# Nanobody substitutions against a Microbacteriaceae histone acetyltransferase Rv0428c-like SH3 domain-containing protein

Target sequence: MSSAAAAAARFVTEAAIGTRVVVRRTIEGGVTDAVGYLRACGPVDCVVETKRGLVTIVLAEIVAAKEVPPPPAPRAPRHPFAD

Starting nanobody, numbered sequentially along the chain: EVQLLESGGGEVQPGGSLRLSCAASGFTFSDYMMSWYRQAPGKQREWVSTIFRSSITLYAESVKGRFTISRDNAKNTLYLQMSSLRAEDTAVYYCAKAKSKTYIDLDDLGGFYWGQGTLVTVKP

Here is the predicted structure of the unmutated complex.
Amino acid sequence: MSSAAAAAARFVTEAAIGTRVVVRRTIEGGVTDAVGYLRACGPVDCVVETKRGLVTIVLAEIVAAKEVPPPPAPRAPRHPFAD
Amino acid sequence: EVQLLESGGGEVQPGGSLRLSCAASGFTFSDYMMSWYRQAPGKQREWVSTIFRSSITLYAESVKGRFTISRDNAKNTLYLQMSSLRAEDTAVYYCAKAKSKTYIDLDDLGGFYWGQGTLVTVKP
Repeated sequence: MSSAAAAAARFVTEAAIGTRVVVRRTIEGGVTDAVGYLRACGPVDCVVETKRGLVTIVLAEIVAAKEVPPPPAPRAPRHPFAD
Repeated sequence: EVQLLESGGGEVQPGGSLRLSCAASGFTFSDYMMSWYRQAPGKQREWVSTIFRSSITLYAESVKGRFTISRDNAKNTLYLQMSSLRAEDTAVYYCAKAKSKTYIDLDDLGGFYWGQGTLVTVKP
């Protein structure tokens, strides 16, 4: 695991619940991004609420992550969640 | 063949407690997110809670602090401990297995396999 990937996983595990993030992870054939609100983080994965739904991301597969600014036209969450 | 068998429903007084169980078979239980949904008469089926394979839990705001979802992967069983029950909690409760291991749209009911449900009645 690269030091950049380790730093990205650490960012996700240390970010406050509700932080808007982009998380880039490996998939078969490349990488993909999940953009949304961090809703939970466990020892081996995290949950990001995207526009389409909840995505579970394995921490070991993260290659980059950062906080992102709020979207230009904020919308109410579809589901109220506990942190 | 995915099978989900709910049990533990019944009648209870307001403020009471019940524990629901869902016996699962036909898939590797520990690999999947599991959810509870409920449906009151004349209403749409609504999300109650989800437990992820890492045991991260999420709850609908209406049940947060009163309900606890849990799982026992050795017994292939999903649980919902309900306390401080209210009349508005009266519904058929459904166990739901997400079809995807990594993605869930809580509003897309076609993304789940379902049990037959267990009725919970909170007396007025």

All structures and binding outcomes described here are computed predictions, not measurements.

## Trial 1: p.Ser54Gly

In the predictions, p.Ser54Gly appears to improve binding to the target. The starting binder cannot be placed reliably, whereas the variant docks with the backbone of Gly54, in CDR2, hydrogen-bonded to target Asp45. Glycine may let the loop bend in a way that serine disfavors. This variant becomes the best design so far.

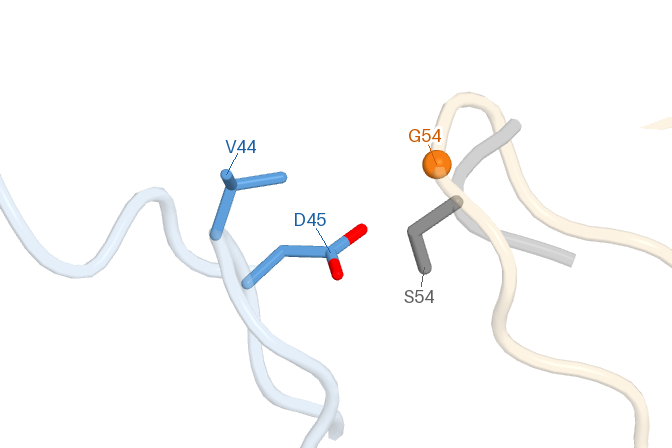
The p.Ser54Gly site, with the old residue in gray, the new one in orange, and target Val44 and Asp45 in blue. The close-ups each come from a single predicted structure, whose polar contacts are dashed; some don't hold up in repeat predictions, and the text doesn't count them.

## Trial 2: p.Gly54Pro + p.Leu58Thr

Carrying p.Gly54Pro + p.Leu58Thr, the binder forms a far weaker predicted interaction than the best design so far. Previously, binder Gly54 bonds to target Asp45, and binder Leu58 grazes target Arg39, Ala40, Val47 and Leu54; now no dependable pose remains. Proline restricts the backbone and threonine offers less nonpolar surface, so either CDR2 change could be responsible.

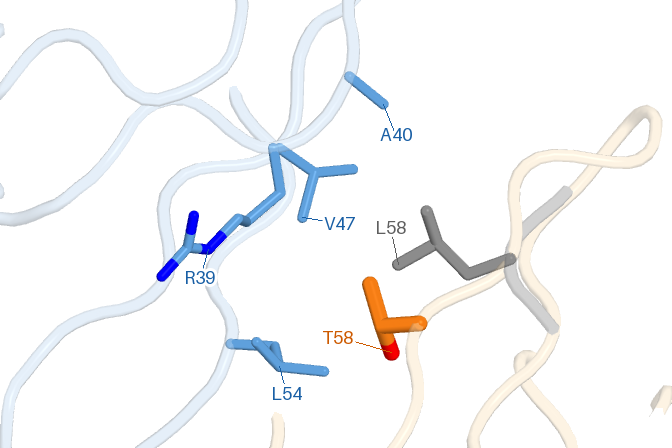
The p.Leu58Thr site beside target Arg39, Ala40, Val47 and Leu54.

## Trial 3: p.Phe52Tyr + p.Ile104Val

With p.Phe52Tyr + p.Ile104Val in place, the binder is predicted to fall far short of the best design so far. In that design, CDR2 Phe52 rests against target Val47 and Thr56, while CDR3 Ile104 meets target Leu54 through packing and a backbone hydrogen bond. The variant's placement is uncertain. The added hydroxyl may be hard to bury, but its effect is not isolated.

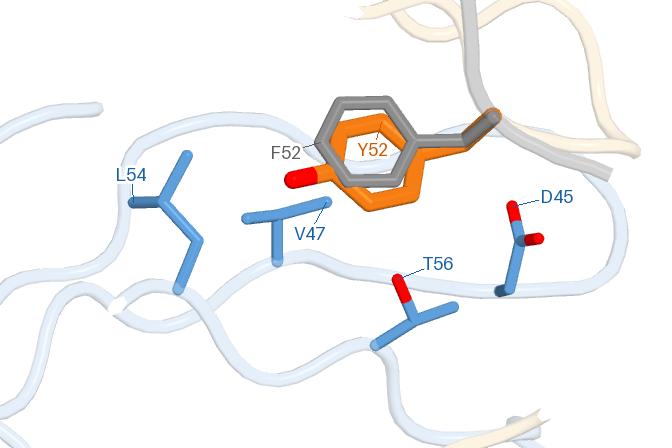
The p.Phe52Tyr site with target Asp45, Val47, Leu54 and Thr56.

## Trial 4: p.Ser55Ile + p.Ile104His

Following p.Ser55Ile + p.Ile104His, the binder is expected to bind much more weakly. CDR2 Ser55 only brushes target Pro43 beforehand, whereas binder Ile104 lies against target Leu54, and the variant has no convincing pose. Polar histidine may suit that leucine poorly, although the bulkier residue at binder position 55 could also contribute.

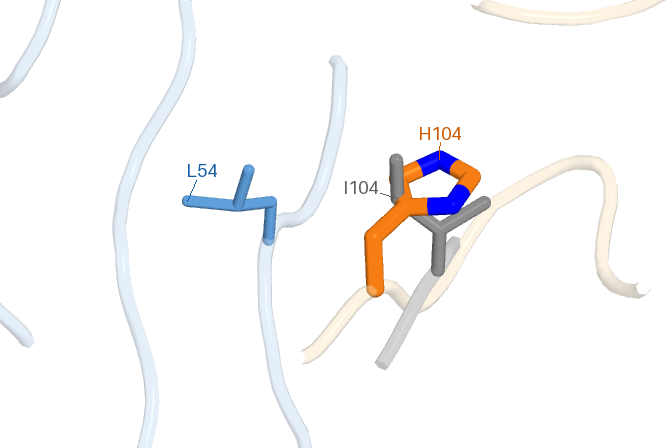
The p.Ile104His site next to target Leu54.

## Trial 5: p.Met33Asp + p.Arg53Lys + p.Ile56Met + p.Tyr103Arg

With p.Met33Asp + p.Arg53Lys + p.Ile56Met + p.Tyr103Arg in place, modelled binding is weaker than for the best design so far. Before the change, target Thr56 contacts CDR1 Met33 and, marginally, CDR2 Arg53. CDR2 Ile56 covers target Ala40, Cys41, Gly42, Asp45, Cys46 and Val47. CDR3 Tyr103 lies over target Arg52 and Gly53, hydrogen-bonding to the arginine's backbone. With every CDR altered and no reliable pose left, the cause cannot be assigned.

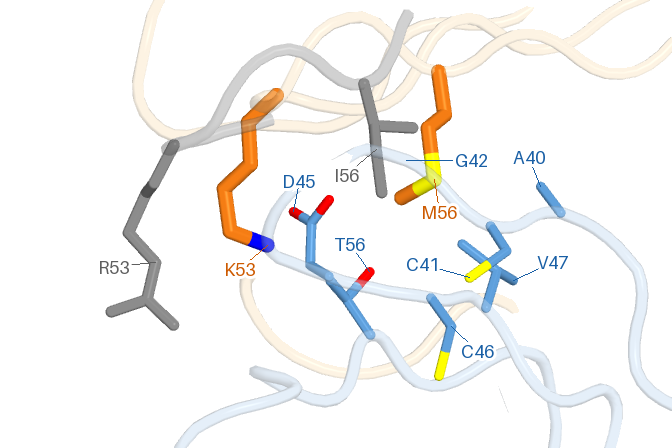
The p.Ile56Met + p.Arg53Lys sites with target Ala40 to Gly42, Asp45 to Val47, and Thr56.

## Trial 6: p.Lys101Pro

The p.Lys101Pro variant's predicted affinity probably stays level with that of the best design so far. Lysine and proline alike only skim target Thr56, suggesting that this CDR3 side chain contributes little. Binder Lys101 is retained.

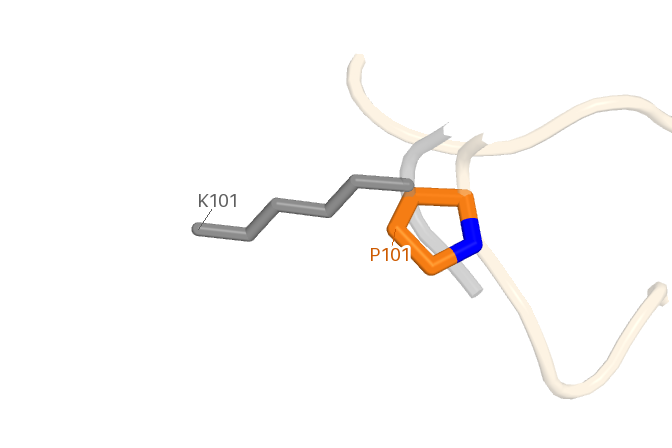
The p.Lys101Pro site, with no target residue near enough to be drawn.

## Trial 7: p.Ile56Thr

The substitution p.Ile56Thr appears to have essentially no effect on computed binding. Threonine keeps isoleucine's packing against target Ala40 and Cys41, and trades the rest for hydrogen bonds to the backbone of target Gly42 and Asp45 and to the Asp45 side chain. Binder Leu58 also settles against target Arg39 and Ala40. These gains plausibly offset the lost nonpolar contact, but binder Ile56 stays.

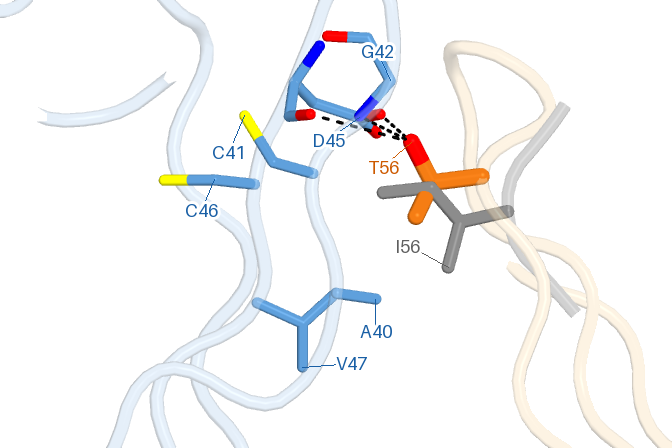
The p.Ile56Thr site against target Ala40 to Gly42 and Asp45 to Val47.

## Trial 8: p.Ser55Asp

Carrying p.Ser55Asp, the binder forms a predicted interaction that roughly matches that of the best design so far. Either residue makes only glancing contact with target Pro43, so the new charge is probably too peripheral to matter. The substitution is not carried forward.

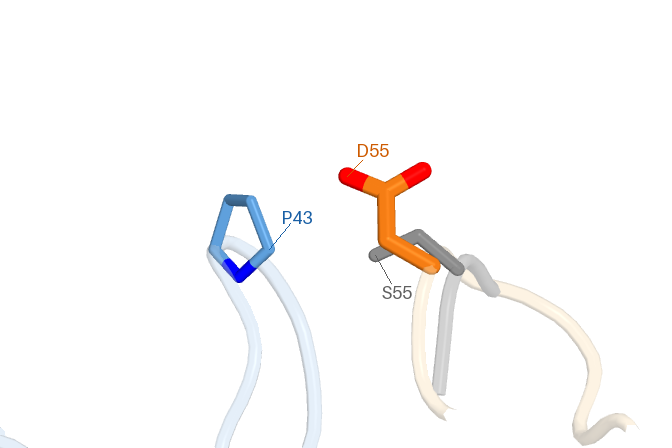
The p.Ser55Asp site near target Pro43.

## Trial 9: p.Gly54Lys

With p.Gly54Lys in place, the binder is predicted to underperform the best design so far. Lysine lies against target Val44 and Asp45, and binder Phe52 gains contact with target Leu54, but the backbone hydrogen bond to target Asp45 disappears. Despite the neighboring negative charge, flexible lysine may pack too loosely to repay that loss.

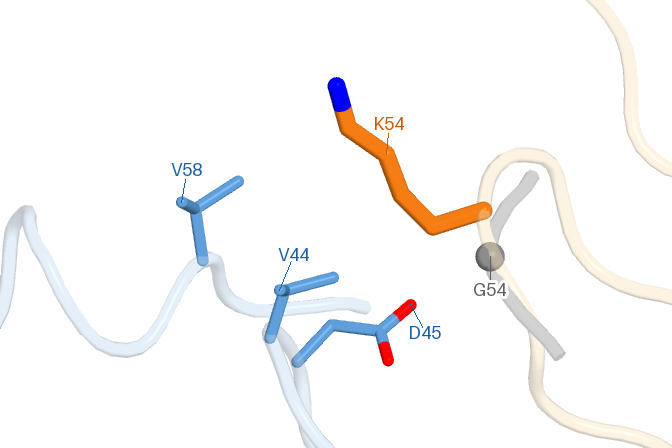
The p.Gly54Lys site with target Val44, Asp45 and Val58.

## Trial 10: p.Tyr103Asn + p.Asp105Arg

Following p.Tyr103Asn + p.Asp105Arg, the modelled binder holds the target far more weakly. Target Arg52 and Gly53 are previously covered by binder Tyr103 and lightly touched by binder Asp105; afterwards no clear pose emerges. Asparagine lacks the aromatic surface, and the new arginine could repel target Arg52, but these explanations cannot be separated.

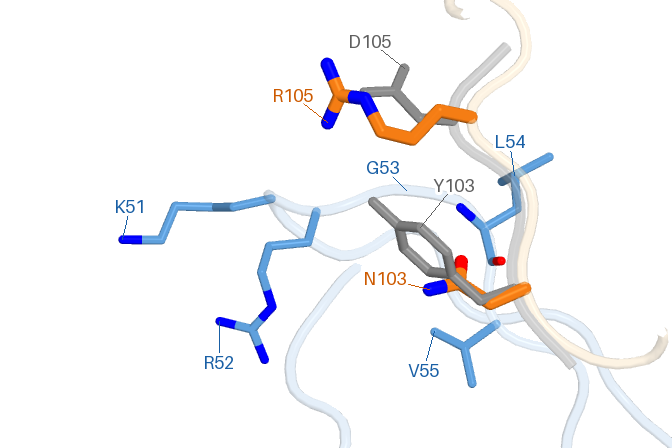
The p.Tyr103Asn + p.Asp105Arg sites along target Lys51 to Val55.

## Trial 11: p.Asp31Glu + p.Met33Phe + p.Thr102Asp + p.Ile104Val

With p.Asp31Glu + p.Met33Phe + p.Thr102Asp + p.Ile104Val, predicted binding is weaker than for the best design so far. The losses center on target Thr56: CDR3 position 102 gives up its backbone hydrogen bond, binder Phe33 merely grazes where methionine packs, and binder Phe52 no longer rests there. Binder Val104 preserves isoleucine's contacts with target Leu54, and CDR1 position 31 has no lasting contact either way. Loosening around target Thr56 is therefore a likely explanation.

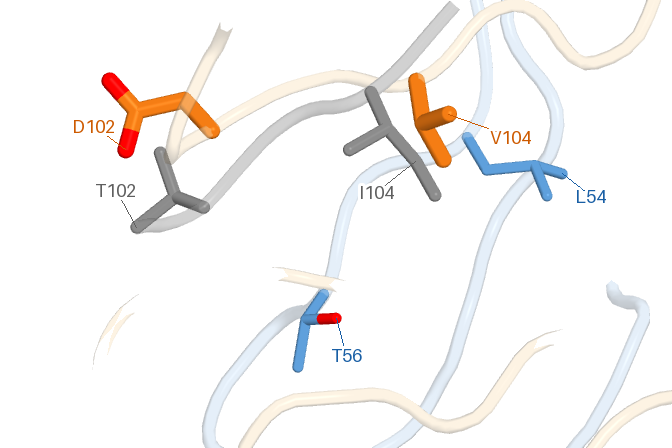
The p.Thr102Asp + p.Ile104Val sites opposite target Leu54 and Thr56.

## Trial 12: p.Tyr103Thr + p.Leu106Asp

The p.Tyr103Thr + p.Leu106Asp variant's computed affinity probably sinks below that of the best design so far. Binder Thr103 loses tyrosine's hold on target Arg52 and Gly53, only brushing target Leu54 and Val55. CDR3 Leu106 packs against target Leu54, whereas aspartate just reaches target Arg52. Binder Ile104 also loses its packing and binder Gly54 its hydrogen bond. New contacts, from binder Leu58 to target Leu54 and binder Thr102 to target Thr56, apparently cannot replace the larger hydrophobic side chains.

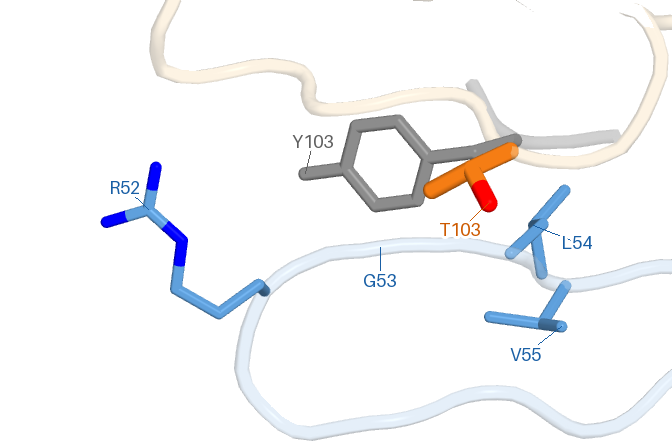
The p.Tyr103Thr site with target Arg52 to Val55.

## Trial 13: p.Met33Phe + p.Ile56Val + p.Thr102Tyr + p.Gly110Ser

The combination p.Met33Phe + p.Ile56Val + p.Thr102Tyr + p.Gly110Ser appears to impair predicted binding. Binder Met33 and Thr102 both adjoin target Thr56, where aromatic replacements might crowd. Valine shortens binder Ile56's widely engaged side chain, while CDR3 Gly110 has no persistent contact to lose. The variant cannot be placed with confidence, so any explanation is tentative.

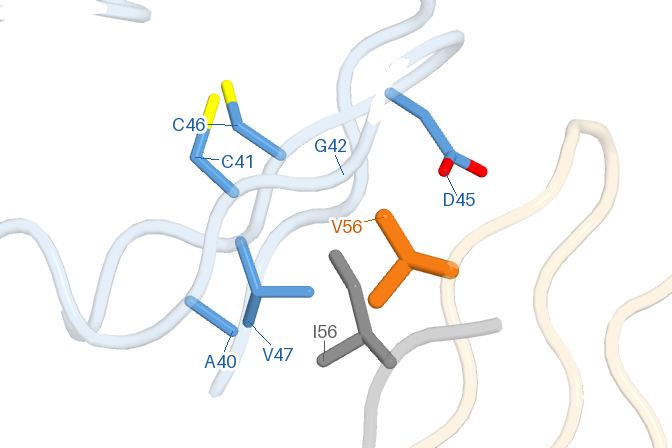
The p.Ile56Val site beside target Ala40 to Gly42 and Asp45 to Val47.

## Trial 14: p.Gly54Tyr + p.Leu109Pro

Carrying p.Gly54Tyr + p.Leu109Pro, the binder forms a far stronger predicted interaction than the best design so far. Like lysine, binder Tyr54 exchanges the backbone hydrogen bond for packing against target Val44 and Asp45, but its broad, rigid ring may fit better. Binder position 109 makes no stable contact before or after, although proline could stiffen CDR3. Neither substitution can be credited alone, and both are carried forward.

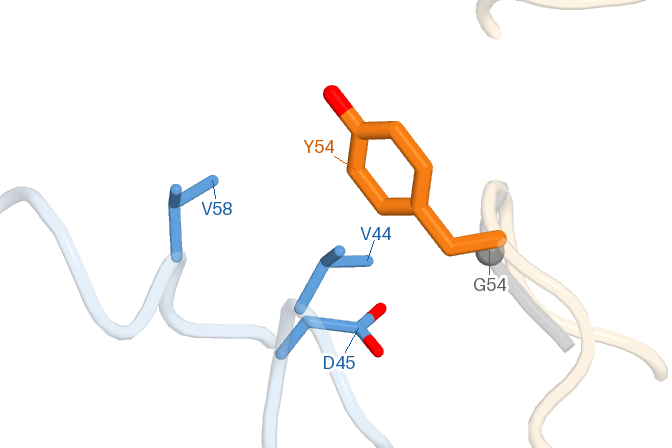
The p.Gly54Tyr site with target Val44, Asp45 and Val58.

## Trial 15: p.Ile56Gly + p.Asp105Trp

With p.Ile56Gly + p.Asp105Trp in place, the binder is expected to perform far worse than the best design so far. Glycine removes the side chain covering the patch around target Ala40 and Cys41, while tryptophan adds bulk where aspartate skims target Arg52 and Gly53. Either could explain why the variant lacks a trustworthy pose.

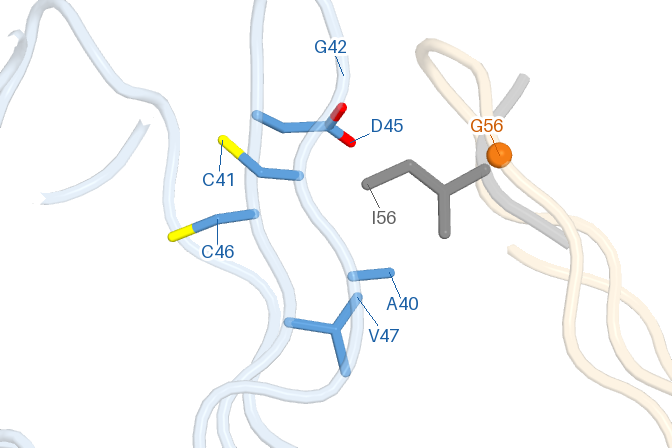
The p.Ile56Gly site, with the variant laid onto the earlier design's pose, beside target Ala40 to Gly42 and Asp45 to Val47.

## Trial 16: p.Ile56Leu + p.Ser100Asp + p.Ile104Val + p.Gly110Asp

Following p.Ile56Leu + p.Ser100Asp + p.Ile104Val + p.Gly110Asp, the binder is predicted to bind more strongly than the best design so far. Binder Leu56 still covers target Ala40, Cys41, Asp45 and Cys46, but not Gly42 or Val47. Binder Val104 keeps the backbone bond and packing with target Leu54. CDR3 positions 100 and 110 remain without steady partners, and binder Met33 stops packing against target Thr56. The contacts do not explain the gain. The whole set is kept.

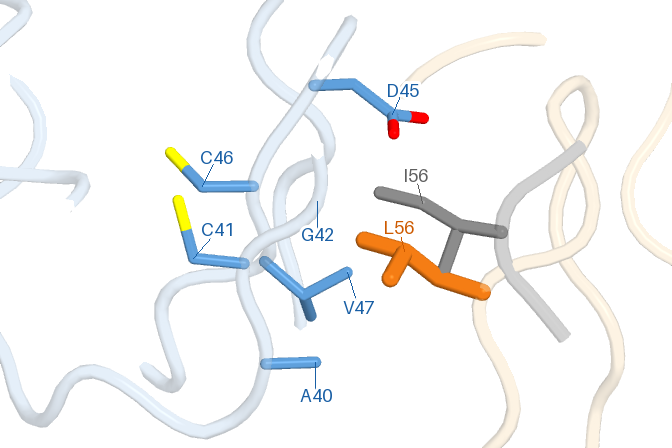
The p.Ile56Leu site with target Ala40 to Gly42 and Asp45 to Val47.

## The resulting design

The overall best design carries p.Gly54Tyr (a net p.Ser54Tyr) with p.Ile56Leu + p.Ser100Asp + p.Ile104Val + p.Leu109Pro + p.Gly110Asp. It is predicted to bind far better than the starting nanobody, and its interface is confidently modelled.

Final sequence: EVQLLESGGGEVQPGGSLRLSCAASGFTFSDYMMSWYRQAPGKQREWVSTIFRYSLTLYAESVKGRFTISRDNAKNTLYLQMSSLRAEDTAVYYCAKAKDKTYVDLDDPDGFYWGQGTLVTVKP

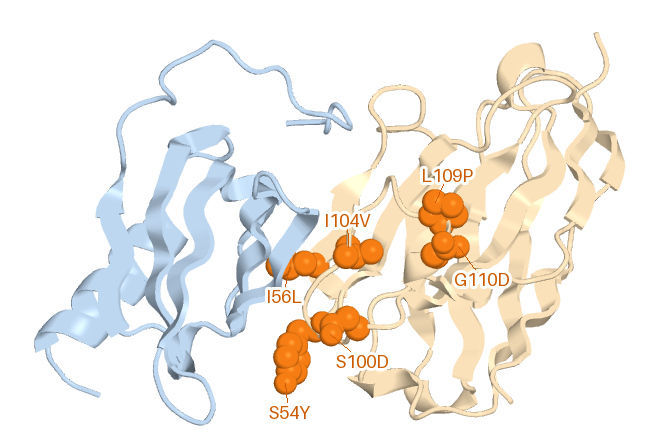
The whole final complex, with the target in pale blue, the binder in pale orange, and side chains that differ from the start as orange spheres.

## What this target wants from a binder

The predictions favor a CDR3 that pairs with a target strand, backbone to backbone: binder Thr102 with target Thr56, and binder Val104 with target Leu54. Isoleucine and valine make the same contacts at binder position 104. The favored designs also keep aromatic Tyr103 over target Arg52 and Gly53, and aliphatic Leu106 against target Leu54.

In CDR2, they favor Phe52 against target Val47 and Thr56, and Tyr54 against target Val44 and Asp45, the tyrosine being tested only with binder Pro109. Binder position 56 suits a medium-sized side chain that either packs, like leucine or isoleucine, or adds hydrogen bonds, like threonine. Binder positions 55 and 101 seem tolerant.

The final model also engages the target's C-terminal loop, though these contacts are not tested separately. Binder Trp47 and Leu106 meet target His79 and Phe81, binder Leu58 bridges target Arg39 and Phe81, and binder Asp107 hydrogen-bonds to target His79. Target Ala82 pairs with the backbone of binder Tyr59 and lies against framework Glu61 and Lys64.

On the binder, the predictions disfavor lysine at position 54. Less certainly, because the substitutions come in combinations, they disfavor tyrosine at 52, proline at 54, glycine at 56, histidine at 104, bulky residues at 105, and replacement of Met33, Leu58, Thr102, Tyr103 or Leu106.